Mutational analysis of a nanobody modelled against a DUF6922 protein

The target is a bacterial DUF6922 domain-containing protein, possibly a single domain of it: MQSNLPKNLNKYFWDTNISNLSLEKNSTYIIERLLELGDLNELEWLNKNYSKEQISKILQSSRRISPKTGNFFSIYYGIPKESLVCMKKHSI

The starting binder is a nanobody (VHH): QVQLQESGGGLVQPGGSLRLSCAASGSIHTFLLLGWYRQPPGKQREWVATISNIDVIRYADSVKGRFAISRDNAKNTVYLQMNDLKPEDTAVYYCNARQHRRQSWGQGTQVTVSS

The predicted pose of the binder on its target:
Amino acid sequence: MQSNLPKNLNKYFWDTNISNLSLEKNSTYIIERLLELGDLNELEWLNKNYSKEQISKILQSSRRISPKTGNFFSIYYGIPKESLVCMKKHSI
Amino acid sequence: QVQLQESGGGLVQPGGSLRLSCAASGSIHTFLLLGWYRQPPGKQREWVATISNIDVIRYADSVKGRFAISRDNAKNTVYLQMNDLKPEDTAVYYCNARQHRRQSWGQGTQVTVSS
Repeated sequence: MQSNLPKNLNKYFWDTNISNLSLEKNSTYIIERLLELGDLNELEWLNKNYSKEQISKILQSSRRISPKTGNFFSIYYGIPKESLVCMKKHSI
Repeated sequence: QVQLQESGGGLVQPGGSLRLSCAASGSIHTFLLLGWYRQPPGKQREWVATISNIDVIRYADSVKGRFAISRDNAKNTVYLQMNDLKPEDTAVYYCNARQHRRQSWGQGTQVTVSS
């Protein structure tokens, strides 16, 4: 029920109480935030706790990830850039 | 900041092979992306190949099927096996290591393909 996020991730979730985040229920929010703001350690945690398929689905459908972040992780996960909503001009 | 040193360049005839190495001063598994780029004479630096720390590999269309990127984490080394070399592959080849927001470059190794 309670969040299993390590306390060192607290700095990425300033707008909420990290103890209230569920890895399952809040997966989109957690994935989007860590892709946008994280680096090596955050990415390692993310890949350990979510599948490539789950992360790729979020990359493709998210409107909250910046085009720069989308471009980087399309290369990193091997996803066509054209499939990412965040890289289209009129993403809704 | 990691330091990168390329080696293995040289002069080779068309159809020949070379293997480039890039030795890193630190653990290469700590980088999200490792890659090779090249700068042909009089042209801008262009992407050749990347390998992620989760082993996703990508190649530029011009080198697909001829070049192979790999890494050896124990030796902190990235490789580029170049087969069936063509004159248009002539360039200075650079190794690159990336985090999300930071990257390091090697100094380059010259590859020359001529008859």

The site is largely helical. It includes the target's Leu40 and Leu43 and a mostly aromatic patch of Phe72, Phe73, Ile75, Tyr76 and Tyr77, with Gly38 and Asp39 in an adjoining loop. All structures and binding outcomes described here are predictions from a computational model, not measurements.

Residues are numbered sequentially along each chain, without an antibody numbering scheme. Every mutation is in the binder, and each mutant is built on and compared with the reference, the best design up to that point.

1. Thr30 to Phe, Leu33 to Arg, Arg58 to Leu and Gln99 to Trp are applied to the starting design. Thr30 rests on target Leu40, Leu33 on Phe72, Ile75 and Tyr76, and Arg58 on Ile75, while Gln99 only grazes the site. Computed binding goes down sharply, and no reliable pose emerges. Placing a charge against the hydrophobic patch at position 33 is one plausible cause.

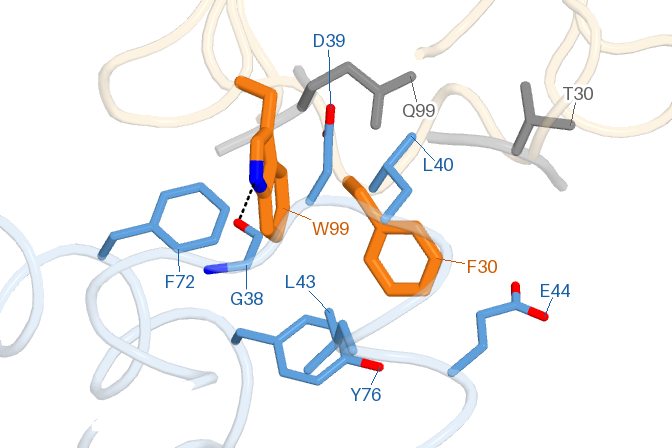
Gln99 to Trp and Thr30 to Phe near target Asp39, Leu40 and Phe72, with old side chains gray, new ones orange and target residues blue. Dashes in these pictures mark polar contacts in a single prediction; the text goes by what most predictions agree on, which may be fewer bonds.

2. Ser52 to Asn changes a CDR2 residue lying against target Tyr76, and Arg101 to His changes a CDR3 residue that hydrogen bonds to the backbone of Glu36 and Leu37. Computed binding goes down, leaving the complex uncertain. Histidine may be too short to reach that backbone, or asparagine may fit poorly beside the tyrosine.

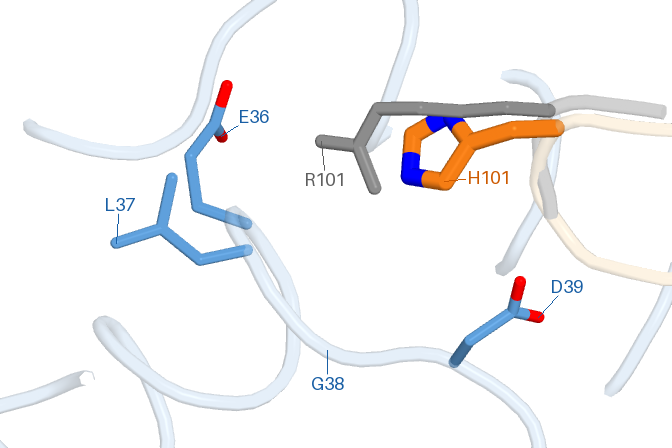
Arg101 to His, with target Glu36, Leu37, Gly38 and Asp39.

3. This mutant combines Leu32 to Phe, Leu33 to Ala, Ser52 to Thr and Asn53 to Ser. The leucines together cover target Leu40, Leu43, Phe72, Ile75 and Tyr76; Ser52 touches Tyr76, and Asn53 hydrogen bonds to it. The result is a large fall in computed binding, with no dependable pose. Enlarging one leucine while truncating its neighbour may spoil the fit of CDR1.

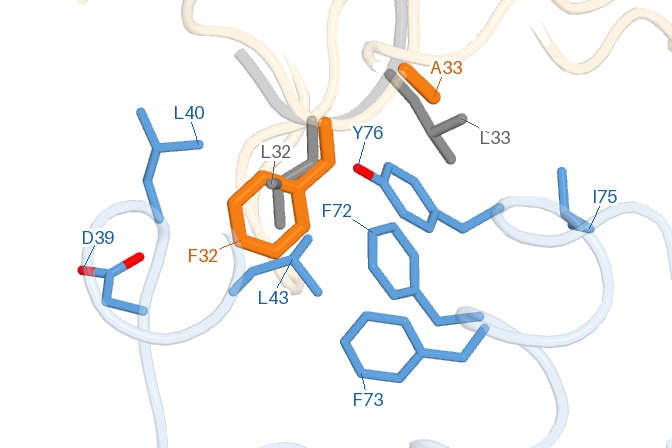
Leu32 to Phe and Leu33 to Ala, with target Leu40, Leu43, Phe72 and Tyr76.

4. Thr30 to Lys and Leu32 to Met alter CDR1 contacts around target Leu40, while Ile54 to Phe and Val56 to His alter CDR2 residues that both lean on Tyr77. Computed binding goes far down, and the model cannot place the binder with confidence. The compact, branched originals may suit this surface better, although no single mutation can be blamed.

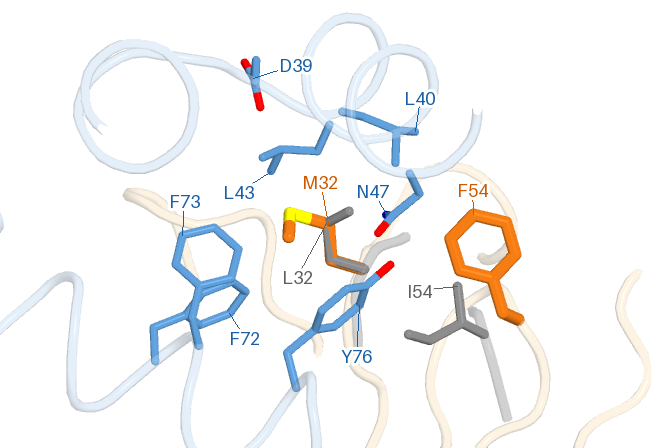
Leu32 to Met and Ile54 to Phe, with target Leu40, Leu43, Phe72 and Tyr76.

5. Leu32 to Val and Val56 to His, which affect the hydrophobic contacts, accompany His100 to Lys and Arg101 to Thr. His100 lies on target Phe72 and Phe73 and hydrogen bonds to Gly38 and Asp39, and Arg101 reaches the nearby backbone. A steep drop in computed binding follows, without a settled pose. Valine may underfill position 32, and lysine is an unlikely partner for phenylalanines.

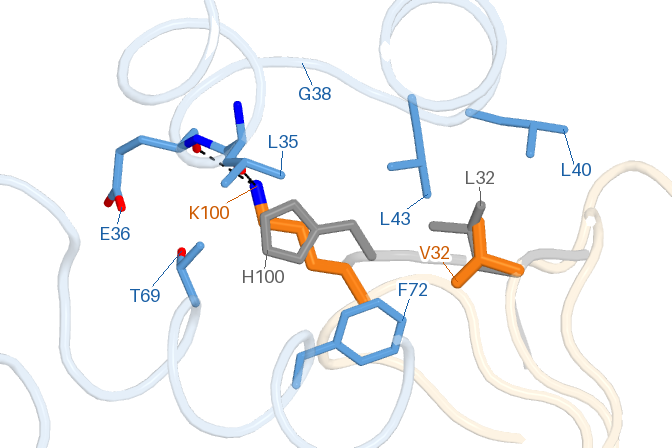
His100 to Lys and Leu32 to Val, with target Gly38, Leu40, Leu43 and Phe72.

6. Leu33 to Tyr puts a ring where leucine meets target Phe72, Ile75 and Tyr76, and Gln99 to Leu replaces a residue at the fringe of the contact. Computed binding goes down heavily, and the pose is unresolved. Since Gln99 touches so little, crowding at position 33 seems the likelier explanation.

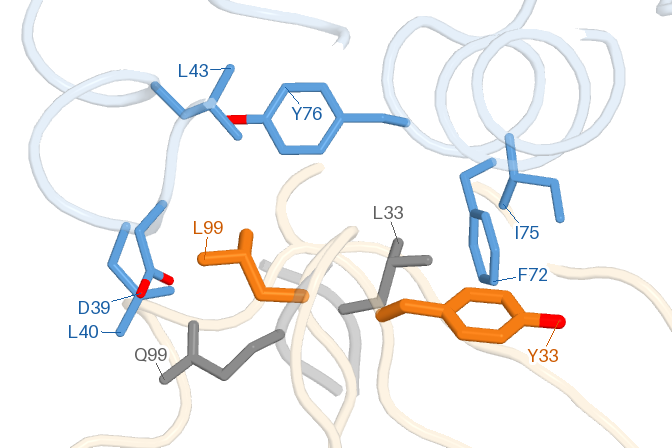
Leu33 to Tyr and Gln99 to Leu, with target Asp39, Phe72, Ile75 and Tyr76.

7. Leu33 to Ala is paired with Arg102 to Tyr. The leucine sits on the target's aromatic patch, and the arginine forms a salt bridge with Asp39. Here computed binding goes down by a wide margin, with no trustworthy complex. The mutant gives up both nonpolar surface and a charge, and either loss could matter.

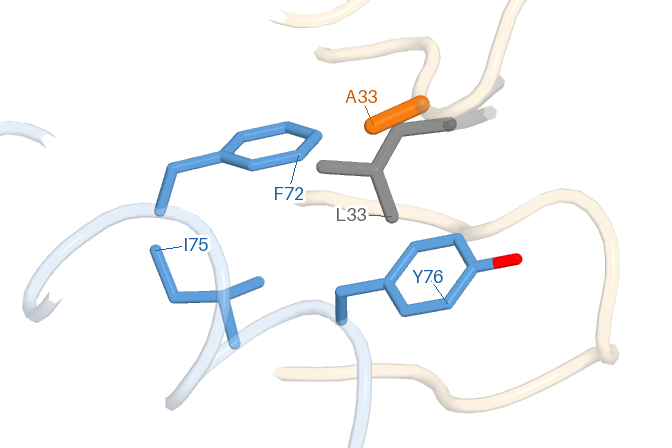
Leu33 to Ala, with target Phe72, Ile75 and Tyr76.

8. Leu33 to Val and Ser52 to Asn change residues that share target Tyr76 as a partner. Computed binding falls a long way, and no clear pose is found. Valine may be too short for the patch, but Asn52 also appears in mutant 2 and could contribute.

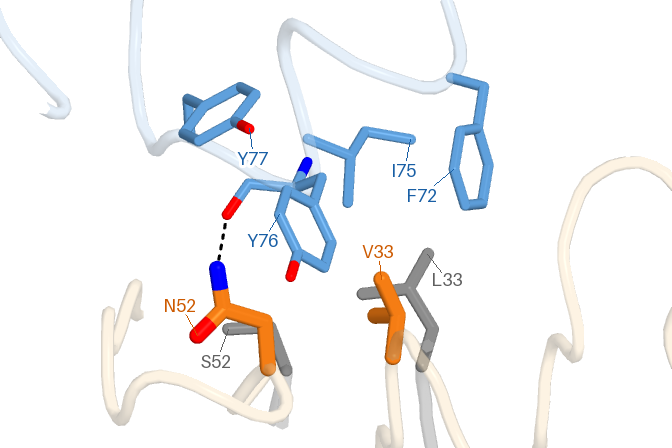
Leu33 to Val and Ser52 to Asn, with target Phe72, Ile75, Tyr76 and Tyr77.

9. Leu33 to His, Asn53 to Trp, Ile54 to Ala and Val56 to Thr together remodel the surface facing target Tyr76 and Tyr77, including the hydrogen bond from Asn53. Computed binding goes down greatly, and the binder's placement is unreliable. Aliphatic side chains become smaller or more polar while a bulky indole arrives, which probably disrupts packing around the tyrosines.

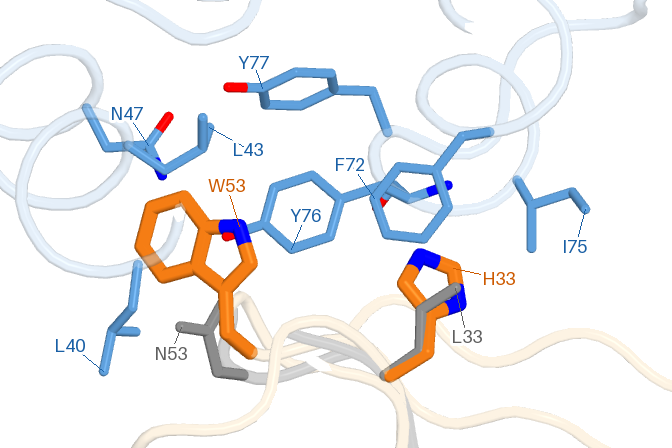
Asn53 to Trp and Leu33 to His, with the mutant laid onto the earlier design's pose near target Phe72, Tyr76 and Tyr77.

10. The mutations are Asn53 to Val, Arg58 to Leu, Arg98 to Gln and His100 to Phe. The original residues contact, respectively, target Tyr76, Ile75, Phe72 and the region spanning Gly38 to Phe73 across the loop and helix. The outcome is a major decline in computed binding, with no convincing pose. Valine cannot offer a side-chain hydrogen bond to Tyr76, and phenylalanine may be too bulky at position 100.

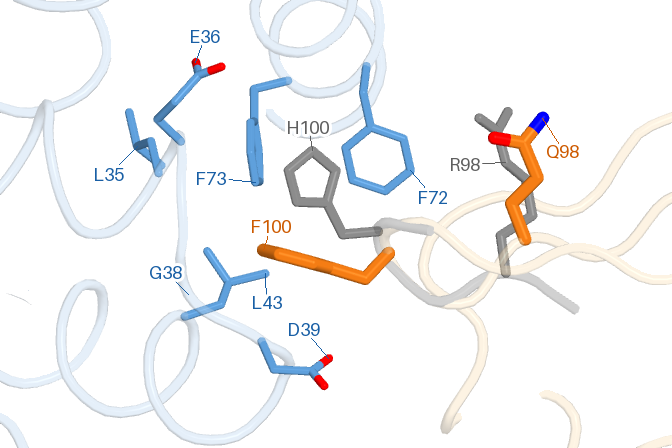
His100 to Phe and Arg98 to Gln, with target Gly38, Asp39, Phe72 and Phe73.

11. Leu33 to Ile reshapes the side chain on target Phe72, Ile75 and Tyr76, and Arg98 to Ala shortens another neighbour of Phe72. Computed binding goes up, and this mutant becomes the reference. Ile33 keeps the leucine's partners, Ala98 scarcely reaches Phe72, and His100 gains contact with Glu36. Isoleucine preserves size and hydrophobicity, and removing the arginine may let CDR3 settle differently, but the two effects are not separated.

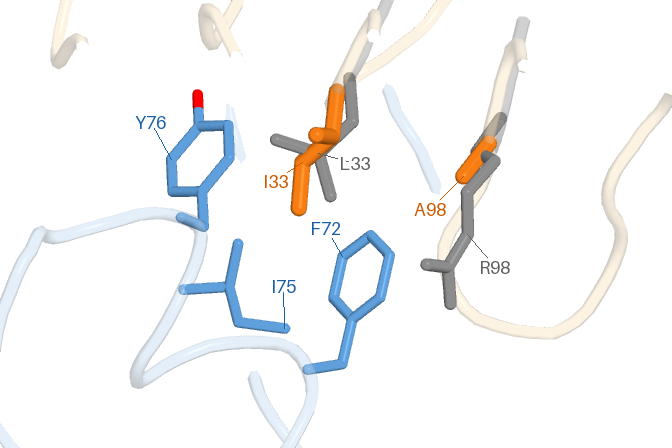
Leu33 to Ile and Arg98 to Ala, with target Phe72, Ile75 and Tyr76.

12. Leu32 to Val, Ser52 to Asn and Arg101 to Lys are made on the new reference. Leu32 spans target Leu40, Leu43, Phe72 and Tyr76, Ser52 touches Tyr76, and Arg101 hydrogen bonds to the Glu36 backbone. Computed binding goes down markedly, and the pose becomes uncertain. Val32 and Asn52 both recur from earlier declines, suggesting that one or both fit poorly.

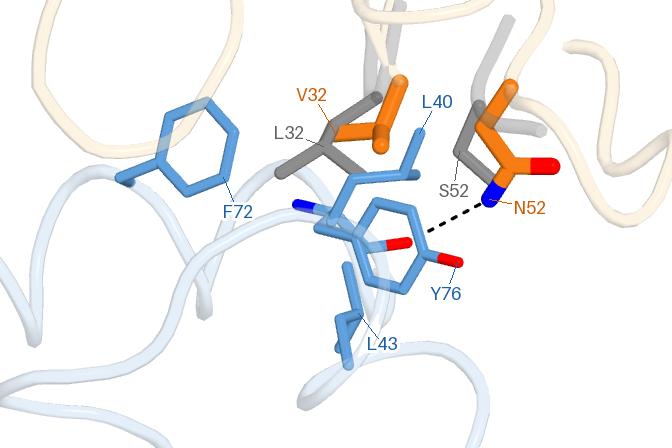
Leu32 to Val and Ser52 to Asn, with target Leu40, Leu43, Phe72 and Tyr76.

13. Asn53 to Ser, Gln99 to Thr and His100 to Leu come together. Asn53 hydrogen bonds to target Tyr76, Gln99 brushes Phe72, and His100 lies against Glu36, Thr69, Phe72 and Phe73, hydrogen bonding to Thr69. Computed binding rises, so all three mutations are carried forward. Ser53 retains the bond to Tyr76, Thr99 stays peripheral, and Leu100 rests on Lys68 and Phe72. A nonpolar side chain beside Phe72 may compensate for the histidine's lost hydrogen bond.

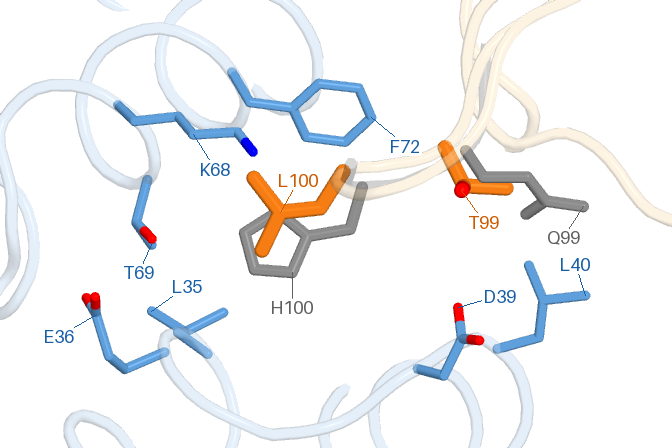
His100 to Leu and Gln99 to Thr, with target Glu36, Lys68, Thr69 and Phe72.

14. Leu100 to Met, Arg101 to Lys and Arg102 to Phe all fall in CDR3. Leu100 touches target Lys68 and Phe72, Arg101 hydrogen bonds to the backbone from Glu36 to Gly38, and Arg102 pairs with Asp39. Computed binding goes down. Met100 still lies on Thr69, Phe72 and Phe73, but Lys101 hardly reaches Asp39 and Phe102 has no persistent partner. Losing the polar hold on this acidic loop is the likely cost.

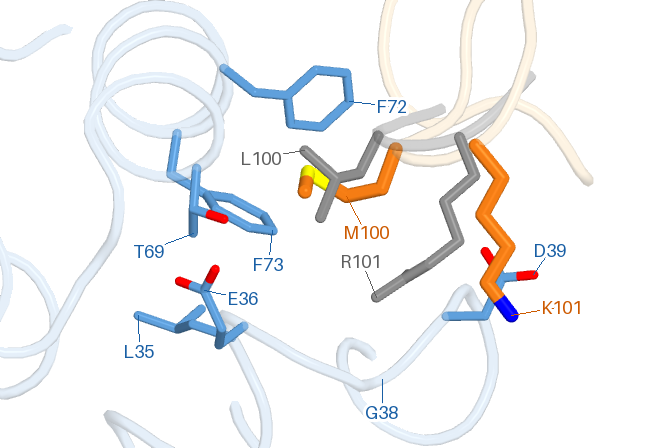
Leu100 to Met and Arg101 to Lys, with target Glu36, Asp39, Phe72 and Phe73.

15. Ile33 to Leu, Ser52 to Thr, Thr99 to Asn and Arg102 to Ser are combined. Ile33 covers the target's aromatic patch, Ser52 now hydrogen bonds to the Tyr76 backbone, Thr99 is marginal, and Arg102 pairs with Asp39. Computed binding goes down substantially. Leu33 keeps the same partners, but Thr52 touches Tyr76 without the hydrogen bond, and Ser102 makes no lasting contact. Leu100 also leaves Lys68, and Arg101 releases Glu36. A loosened CDR3, deprived of its salt bridge, may explain much of the decline.

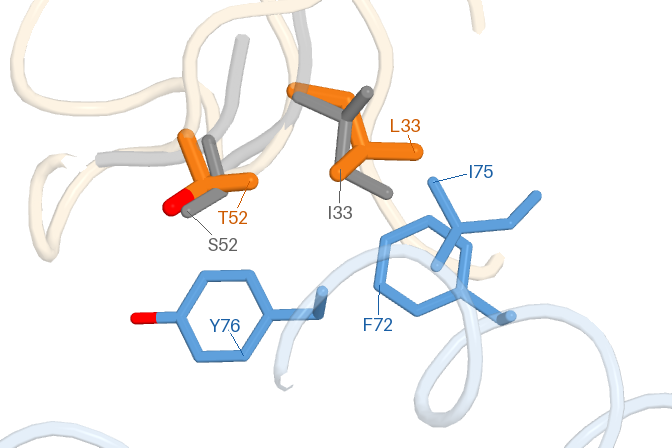
Ile33 to Leu and Ser52 to Thr, with target Phe72, Ile75 and Tyr76.

16. Thr30 to Arg lengthens a residue that only skims target Leu40, and Ser52 to Thr adds a methyl group beside Tyr76. With this pair, computed binding goes down. Arg30 lies along Leu40, which the binder's Leu32 no longer touches, and Thr52 again lacks the backbone hydrogen bond. These losses may go uncompensated because the new arginine finds no charged partner.

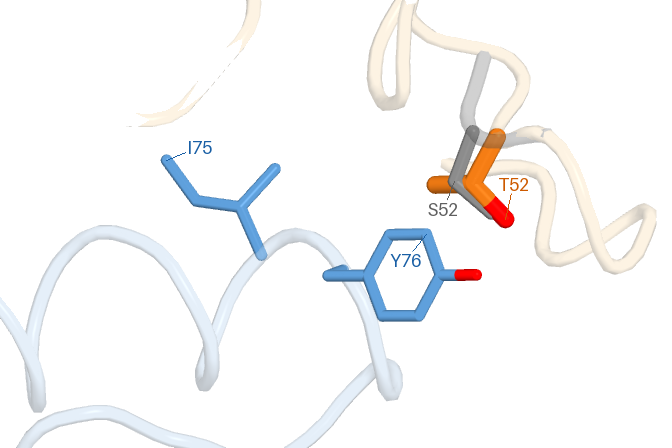
Ser52 to Thr, with target Ile75 and Tyr76.

17. Thr30 to Arg and Ser52 to Thr, beside target Leu40 and Tyr76, are joined by Phe31 to Ile and Arg58 to Leu. Phe31 has no consistent contact, and Arg58 rests on Ile75. Computed binding goes up, and the mutant replaces the reference. Arg30 now forms a salt bridge with Asp39, as does Arg101, which gives up its backbone bonds to Glu36 and Gly38. Leu100 trades Lys68 for Asp39 and Phe73, and Thr52 stays on Tyr76. Only Ile31 and Leu58 distinguish this design from mutant 16, so one or both account for the reversal. Ile31 makes no steady contact and Leu58 merely grazes Ile75, so the effect is probably indirect, perhaps through loop positioning.

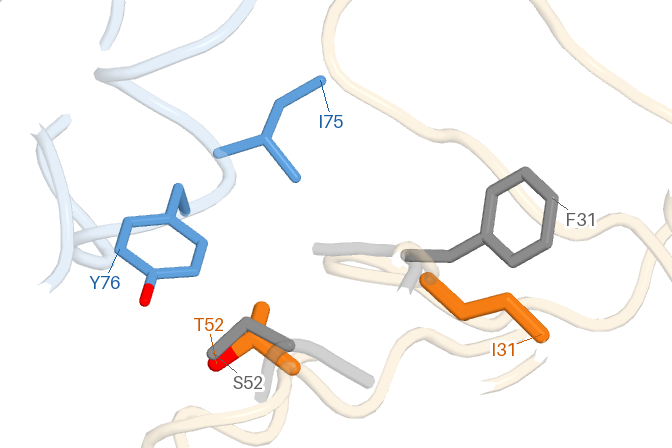
Ser52 to Thr and Phe31 to Ile, with target Ile75 and Tyr76.

Mutant 17 is the best design overall, with a confidently modelled interface and computed binding far above that of the start. It accumulates the mutations of mutants 11, 13 and 17: QVQLQESGGGLVQPGGSLRLSCAASGSIHRILILGWYRQPPGKQREWVATITSIDVILYADSVKGRFAISRDNAKNTVYLQMNDLKPEDTAVYYCNAATLRRQSWGQGTQVTVSS

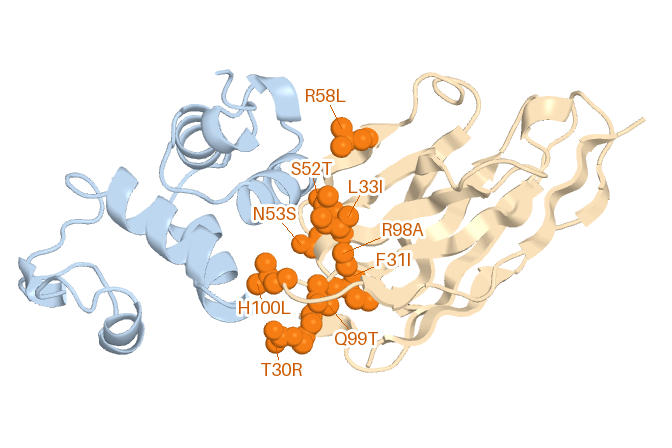
The final complex, with the target pale blue, the binder pale orange and side chains that differ from the start as orange spheres.

The predictions favor medium-sized aliphatic side chains against this target's hydrophobic face. Binder Leu32 and Ile33 cover target Leu43, Phe72, Ile75 and Tyr76, Ile54 and Val56 meet Tyr77, and Leu100 lies on Phe72 and Phe73. Positions 52 and 53 suit small polar residues beside Tyr76, with a hydrogen bond to it from position 53. At the acidic edge, arginines are favored: Arg30 and Arg101 pair with Asp39 in the final model, although Arg30 appears to depend on its context.

The predictions argue against shrinking the residues at 32 and 33 or putting rings there, against a charge at 33, and against asparagine at 52. Every mutant that replaces Arg101 or Arg102 also has lower computed binding, even though Arg102 is not among the final contacts. Because mutations are always made in groups, these preferences remain inferences from combinations.